A glutamate sits on a loop of our target, holding its negative charge right beside a patch of phenylalanines and methionines. The target is a VRR-NUC domain-containing protein from Lactobacillus, and we are fitting a 93-residue minibinder against it. Every structure and outcome here is a computed prediction, and real binding may differ.

Here is the target: MRRVRRKNNLEHQIQSDITAVLRLHRCEVHRMNVGLFYTKDGRRVRTGVEPGFPDLFGVKLDNQKAFMIEVKTPTGKIQPSQINFHHMLMHNNVIHGIARSMDDALKIVDEELVGYGYPDTKDTLWL

And here is the starting binder: SKEKEKELKRLEKAREKLDNNFILLFKIFFFMRGKKKEFSAEEAREFFEKLIKKYEDNGGDGDPDIPLYAHIYNTLKFFYKRLERELRELEAQ

This is the structural model for those sequences.
Amino acid sequence: MRRVRRKNNLEHQIQSDITAVLRLHRCEVHRMNVGLFYTKDGRRVRTGVEPGFPDLFGVKLDNQKAFMIEVKTPTGKIQPSQINFHHMLMHNNVIHGIARSMDDALKIVDEELVGYGYPDTKDTLWL
Amino acid sequence: SKEKEKELKRLEKAREKLDNNFILLFKIFFFMRGKKKEFSAEEAREFFEKLIKKYEDNGGDGDPDIPLYAHIYNTLKFFYKRLERELRELEAQ
Repeated sequence: MRRVRRKNNLEHQIQSDITAVLRLHRCEVHRMNVGLFYTKDGRRVRTGVEPGFPDLFGVKLDNQKAFMIEVKTPTGKIQPSQINFHHMLMHNNVIHGIARSMDDALKIVDEELVGYGYPDTKDTLWL
Repeated sequence: SKEKEKELKRLEKAREKLDNNFILLFKIFFFMRGKKKEFSAEEAREFFEKLIKKYEDNGGDGDPDIPLYAHIYNTLKFFYKRLERELRELEAQ
């Protein structure tokens, strides 16, 4: 049984939906294809960039501000490398967040949110 | 004039945002490689120009990450060139 394939399919669909809605919403959006894929024979294939890089990079056409979106399923967990990358983005005041739906993505971009959907804790053990 | 000065200020703000985007792309590139470097926007653009040219000159035999950065960089470059043209046209008035 290939549970990983079903979970990956849902996440890919959410990413595709977010990409499409943002492009219709006056954004230039690039899929980064960041992450690890598995072939039929179990080999890991690394796409484009190191783990932790957000799934989407974009620019708002109205004001040229950059944003980044990490796509998750509703139950998807935040990985340590994603937390580390998030802290770099916080330090640079970059529009970014975790989107689990098209509504999340539109909110991040329209409200220009910084750090949306990441844990807000006093103890950052994810470094 | 007052209107010209207002439009120039608007365009200069937009250039600042684009410059920050080049710097951000540079920071990401080195951050993902475990390094922290500070460059100006011009230095960041020069870096990506050289990186992409080297990759193309080698027939695409190199770091598989480069085409992704090239795609983003070329998008930012397109907006930057358009903005530069708008600035020149306004200053010529």

That glutamate is E50. The binder's first helix runs from target Q64 to the patch around F53 and F85, while its third helix covers target H30, M32 and F57. Each round mutates the best binder so far, which we call the parent sequence.

We begin with L to I at position 24 and L to F at position 68. This variant's engagement with the target likely fades. In the parent, L24 rests against target M68 and V94, and L68 against target M32 and V49. Both replacements are still hydrophobic, so shape may be the trouble, but the variant cannot be placed reliably.

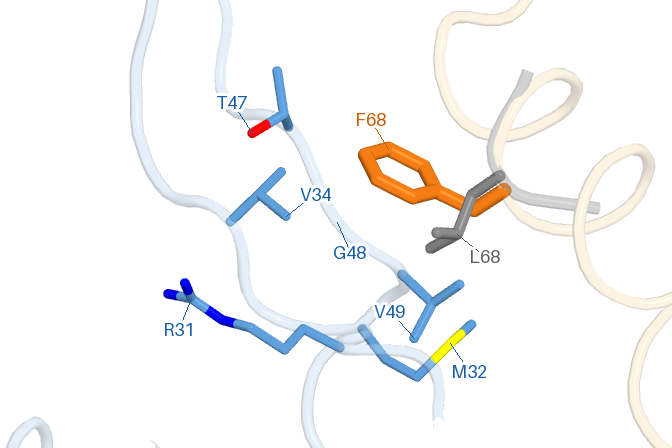
L to F at position 68, with the old side chain gray, the new one orange, and target residues including M32 and V49 blue. Throughout, dashed lines are the polar contacts of just the one model drawn; only those that persist from model to model count as bonds in the text.

Now take L to V at position 24 and L to S at position 68. Compared with the parent sequence, they produce looser predicted binding. Smaller side chains could leave those same hydrophobic surfaces poorly covered, although we have no trustworthy pose to check.

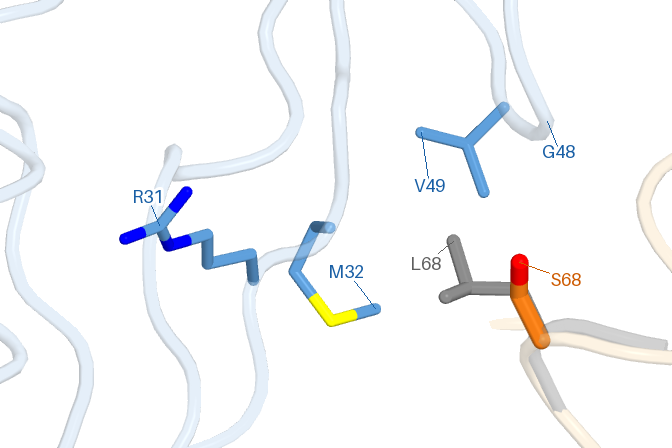
L to S at position 68 near target M32 and V49, with the variant laid onto the parent's pose.

Where we make I to R at position 28 and P to A at position 64, predicted affinity falls sharply. Binder I28 nestles among target F53, M68 and F85, while the loop proline has no lasting contact. No dependable pose emerges. A charge in that oily patch is the likelier culprit, though the mutations are not tested separately.

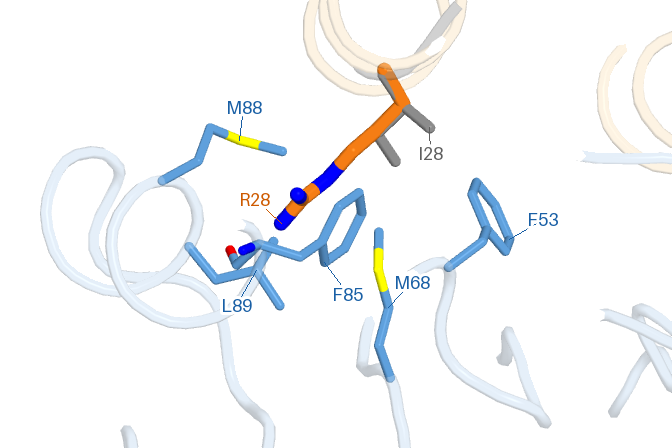
I to R at position 28 among target F53, M68 and F85, overlaid on the parent's pose.

Owing to M to R at position 32 and H to F at position 71, the modelled complex weakens. The parent's M32 lies against target E50, F53 and F85, and its H71 hydrogen-bonds to target H30. Either disturbance could matter, and the variant's placement is too uncertain to say which.

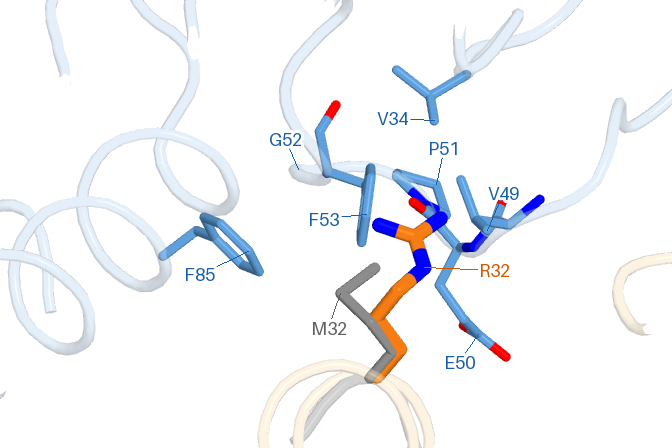
M to R at position 32 near target E50, F53 and F85, overlaid on the parent's pose.

Given D to S at position 65, predicted binding rises greatly. The aspartate, at the start of the third helix, only grazes target G48 and V49. The serine touches target E50 and hydrogen-bonds to it. Binder R33 gains a salt bridge to that same glutamate, binder Y69 a hydrogen bond, and the backbone of binder P64 pairs with that of target G48. Plausibly, removing a negative charge lets this acidic loop settle against the binder. This becomes the parent sequence.

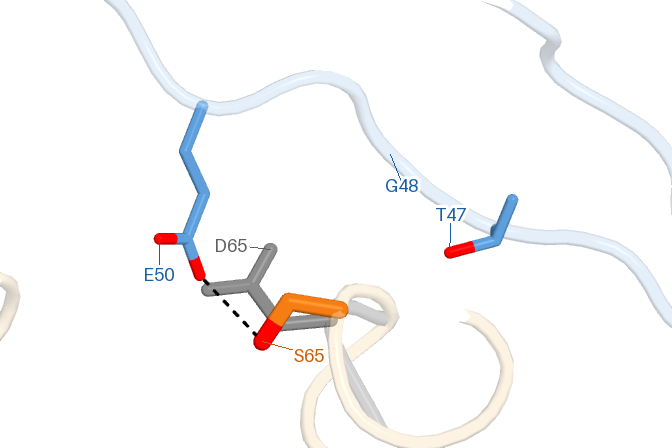
D to S at position 65 beside target T47, G48 and E50, with the old binder laid onto the new pose.

After P to A at position 67 and L to V at position 68, computed affinity stands about level with the parent's. The alanine gives up the proline's contact with target V45 and T47, and the valine keeps target M32 but loses F37 and F53. Hydrogen bonds from binder P64 and S65 also go. The contacts don't explain why this costs so little, and we keep the parent.

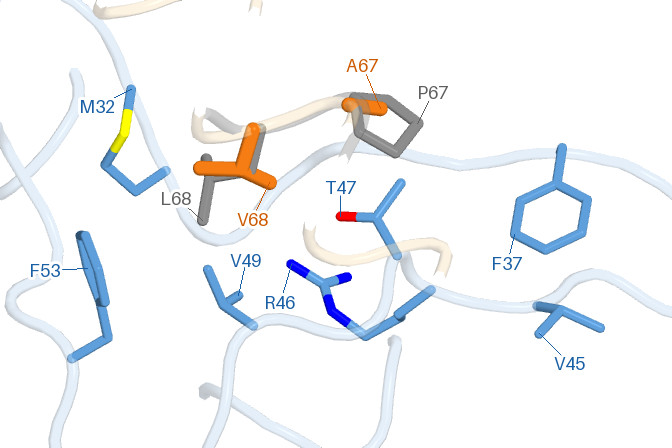
P to A at position 67 and L to V at position 68, with target M32, F37, V45, T47 and F53.

With L to V at position 68 alone, engagement likely remains steady. The valine meets target M32 and V49, where leucine reaches M32, F37 and F53. A smaller hydrophobic residue seems adequate, but with no gain, the leucine stays.

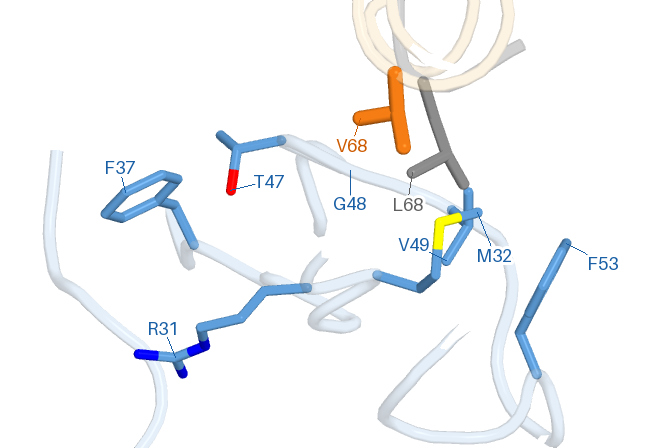
L to V at position 68 near target M32, F37, V49 and F53.

R to N at position 33, compared with the parent sequence, produces far looser predicted binding. Asparagine is short and neutral, and the salt bridge to target E50 disappears. So do the hydrogen bonds from binder Y69 to that glutamate and from binder P64 to target T47 and G48. This single mutation suggests that the arginine holds the whole loop in place.

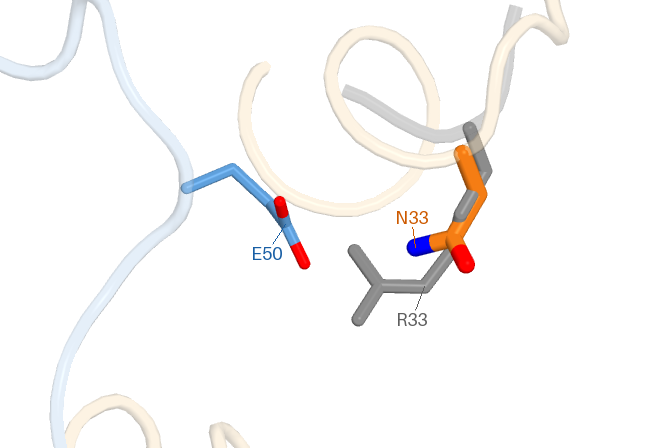
R to N at position 33 beside target E50.

Where we make F to Q at position 31 and R to V at position 33, expected affinity plunges. Valine cannot form the salt bridge with target E50, and glutamine replaces a ring lying against target N84, F85 and M88. There is no reliable pose, and losing the arginine might suffice to explain the result.

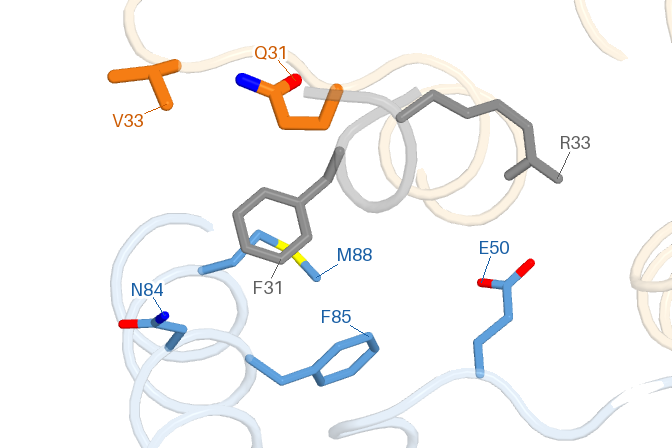
F to Q at position 31 and R to V at position 33, overlaid on the parent's pose, with target E50, N84, F85 and M88.

With M to F at position 32 and L to W at position 76, the modelled complex weakens greatly. Binder position 32 keeps target E50 but loses F85, and the tryptophan meets target Q64, where leucine only brushes V59. The whole binder shifts, finding new contacts but taking its I28 off target F85. The added bulk may simply not fit the original arrangement.

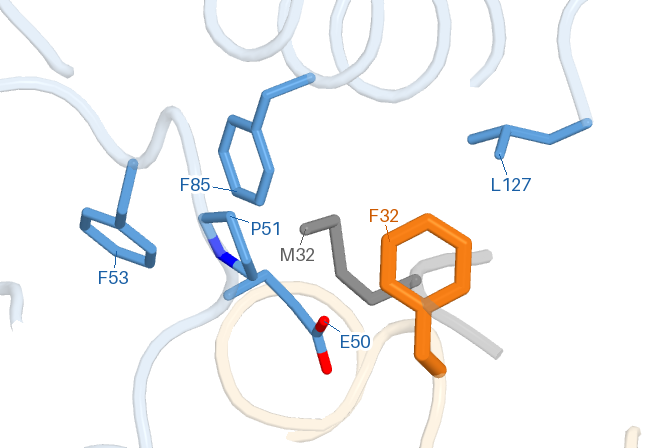
M to F at position 32 near target E50, P51, F53 and F85.

Given H to F at position 71 and F to R at position 78, predicted binding rises. Binder F71 gives up the histidine's hydrogen bond to target H30, but still touches H30 and F37 and adds target M32. Position 78, previously without a stable partner, now forms a salt bridge with target E28. Either gain might outweigh the losses, which include binder T75 letting go of target H30. We carry both mutations forward.

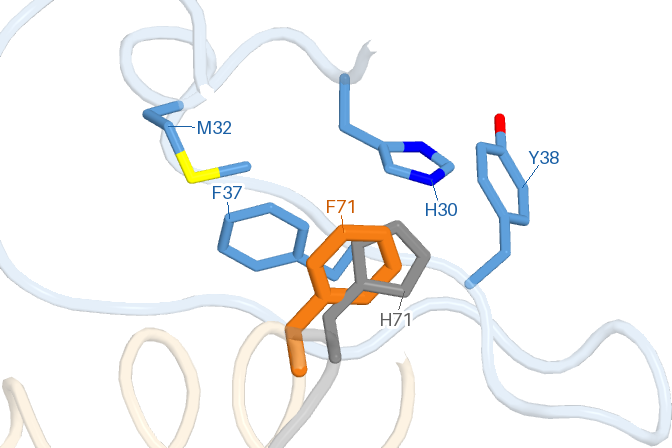
H to F at position 71 beside target H30, M32 and F37.

After F to G at position 71 and F to I at position 79, computed affinity stands roughly level with the parent's. Isoleucine keeps the contacts with target E28, V59 and L61, but glycine loses target M32 and F37 and scarcely reaches H30. So the ring at 71 looks dispensable, hinting that the arginine matters more in the previous round. The parent is unchanged.

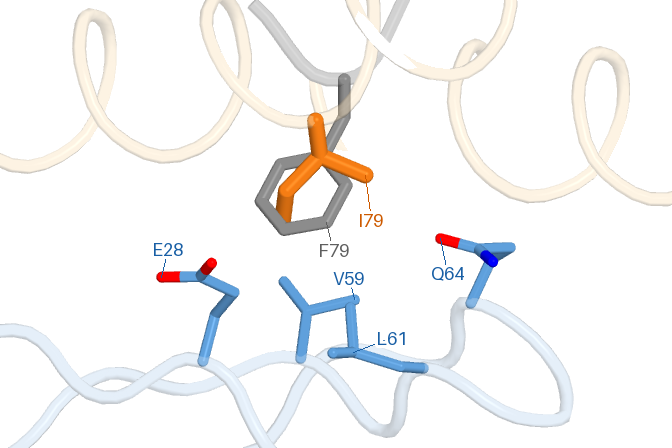
F to I at position 79 near target E28, V59 and L61.

Next come L to F at position 76 and F to Y at position 79. Engagement likely holds steady. Position 76 extends its reach from target F57 to V59 and A66 as well, and the tyrosine adds a hydrogen bond to target E28. The extra contacts bring no clear benefit, and neither mutation is kept.

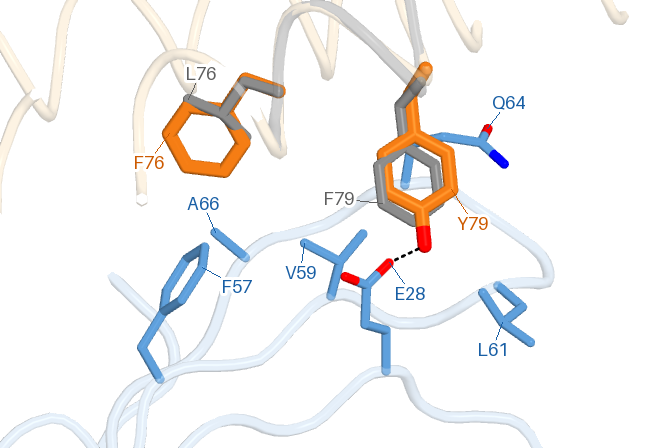
L to F at position 76 and F to Y at position 79, with target E28, F57, V59 and A66.

K to N at position 17 and F to A at position 39, compared with the parent sequence, produce tighter predicted binding. The lysine lies against target Q64 and K65, putting like charges close together. Asparagine keeps the packing, removes that repulsion and hydrogen-bonds to the backbone of target N63, while binder N21 gains a bond to the backbone of target A66. Loop position 39 has no persistent contact either way, so we can suspect position 17 without proving it. Both mutations join the parent sequence.

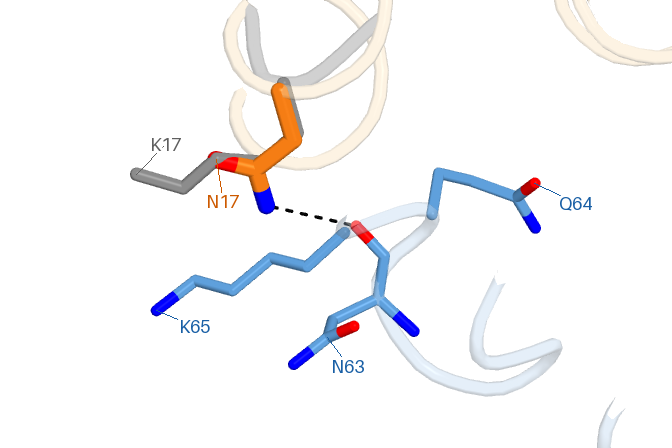
K to N at position 17 beside target N63, Q64 and K65.

Where we make L to Y at position 18 and F to Y at position 71, expected affinity slips. Binder Y71 adds a hydrogen bond to target H30 and contact with F37, but binder Y18 only skims target Q64, where leucine sits snugly. That lost packing may be the cost, though the pair leaves it open.

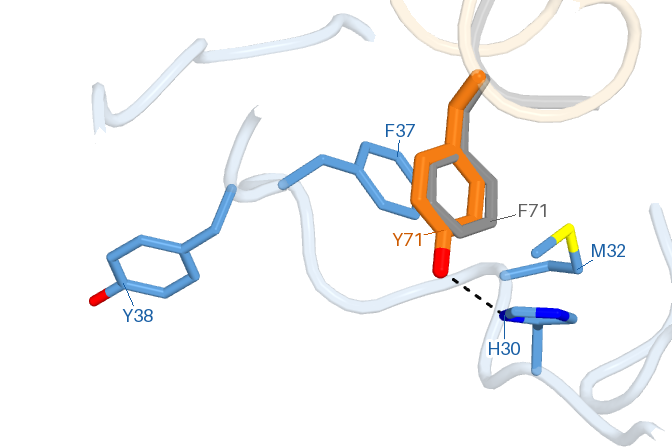
F to Y at position 71 near target H30, M32 and F37.

With P to K at position 67, the modelled complex holds much as before. The proline touches target T47, while lysine finds no regular partner. As with alanine earlier, that contact seems to count for little. The proline stays.

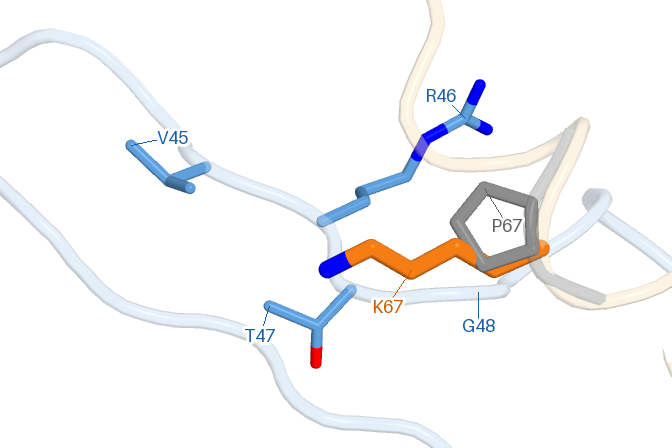
P to K at position 67 near target V45, R46 and T47.

Given F to L at position 71, predicted binding stays level. Leucine covers target H30 and M32 as the ring does and adds F37, while binder T75 regains its hydrogen bond to target H30. Position 71 again appears tolerant, and the parent stands.

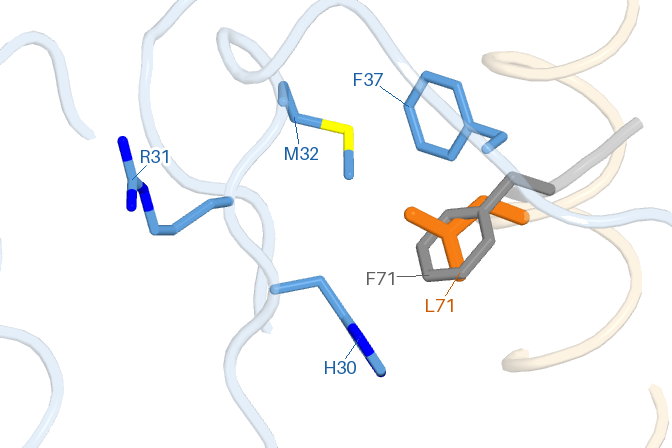
F to L at position 71 beside target H30, M32 and F37.

The best design overall therefore carries K to N at position 17, F to A at 39, D to S at 65, H to F at 71 and F to R at 78. It is predicted to bind far better than the start, with a confidently modelled interface.

Here is its sequence: SKEKEKELKRLEKARENLDNNFILLFKIFFFMRGKKKEASAEEAREFFEKLIKKYEDNGGDGDPSIPLYAFIYNTLKRFYKRLERELRELEAQ

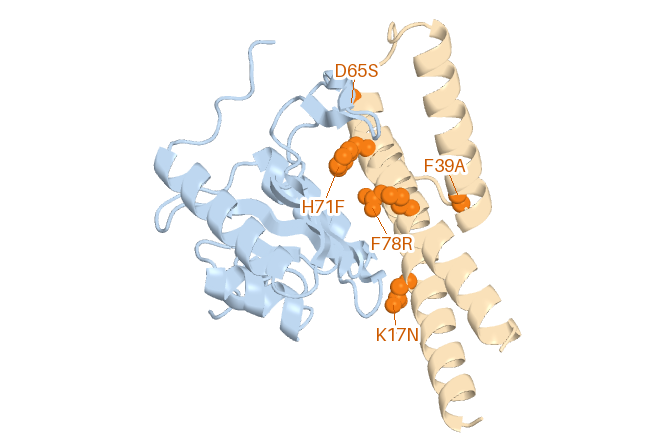
The whole final complex, with the target pale blue, the binder pale orange, and side chains that differ from the start as orange spheres.

So what does this target want? Above all, the predictions favor a binder that accommodates target E50, with arginine at 33, a hydrogen-bonding tyrosine at 69, and a small neutral serine at 65. Next door, the favored design lays hydrophobic I28, F31 and M32 over the target patch around F53 and F85, with binder L24, L68, I72 and F79 extending the cover. Toward the edges, though the evidence comes from paired mutations, the predictions favor asparagine at 17 and leucine at 18 against target Q64, and arginine at 78 opposite target E28. Binder positions 67 and 71 leave room for choice, and 68 accepts valine.

They argue against aspartate at 65 and against losing the arginine at 33. More tentatively, they disfavor lysine at 17 beside target K65, arginine at 28 or 32, β-branched residues at 24, and extra bulk at 32 and 76 together.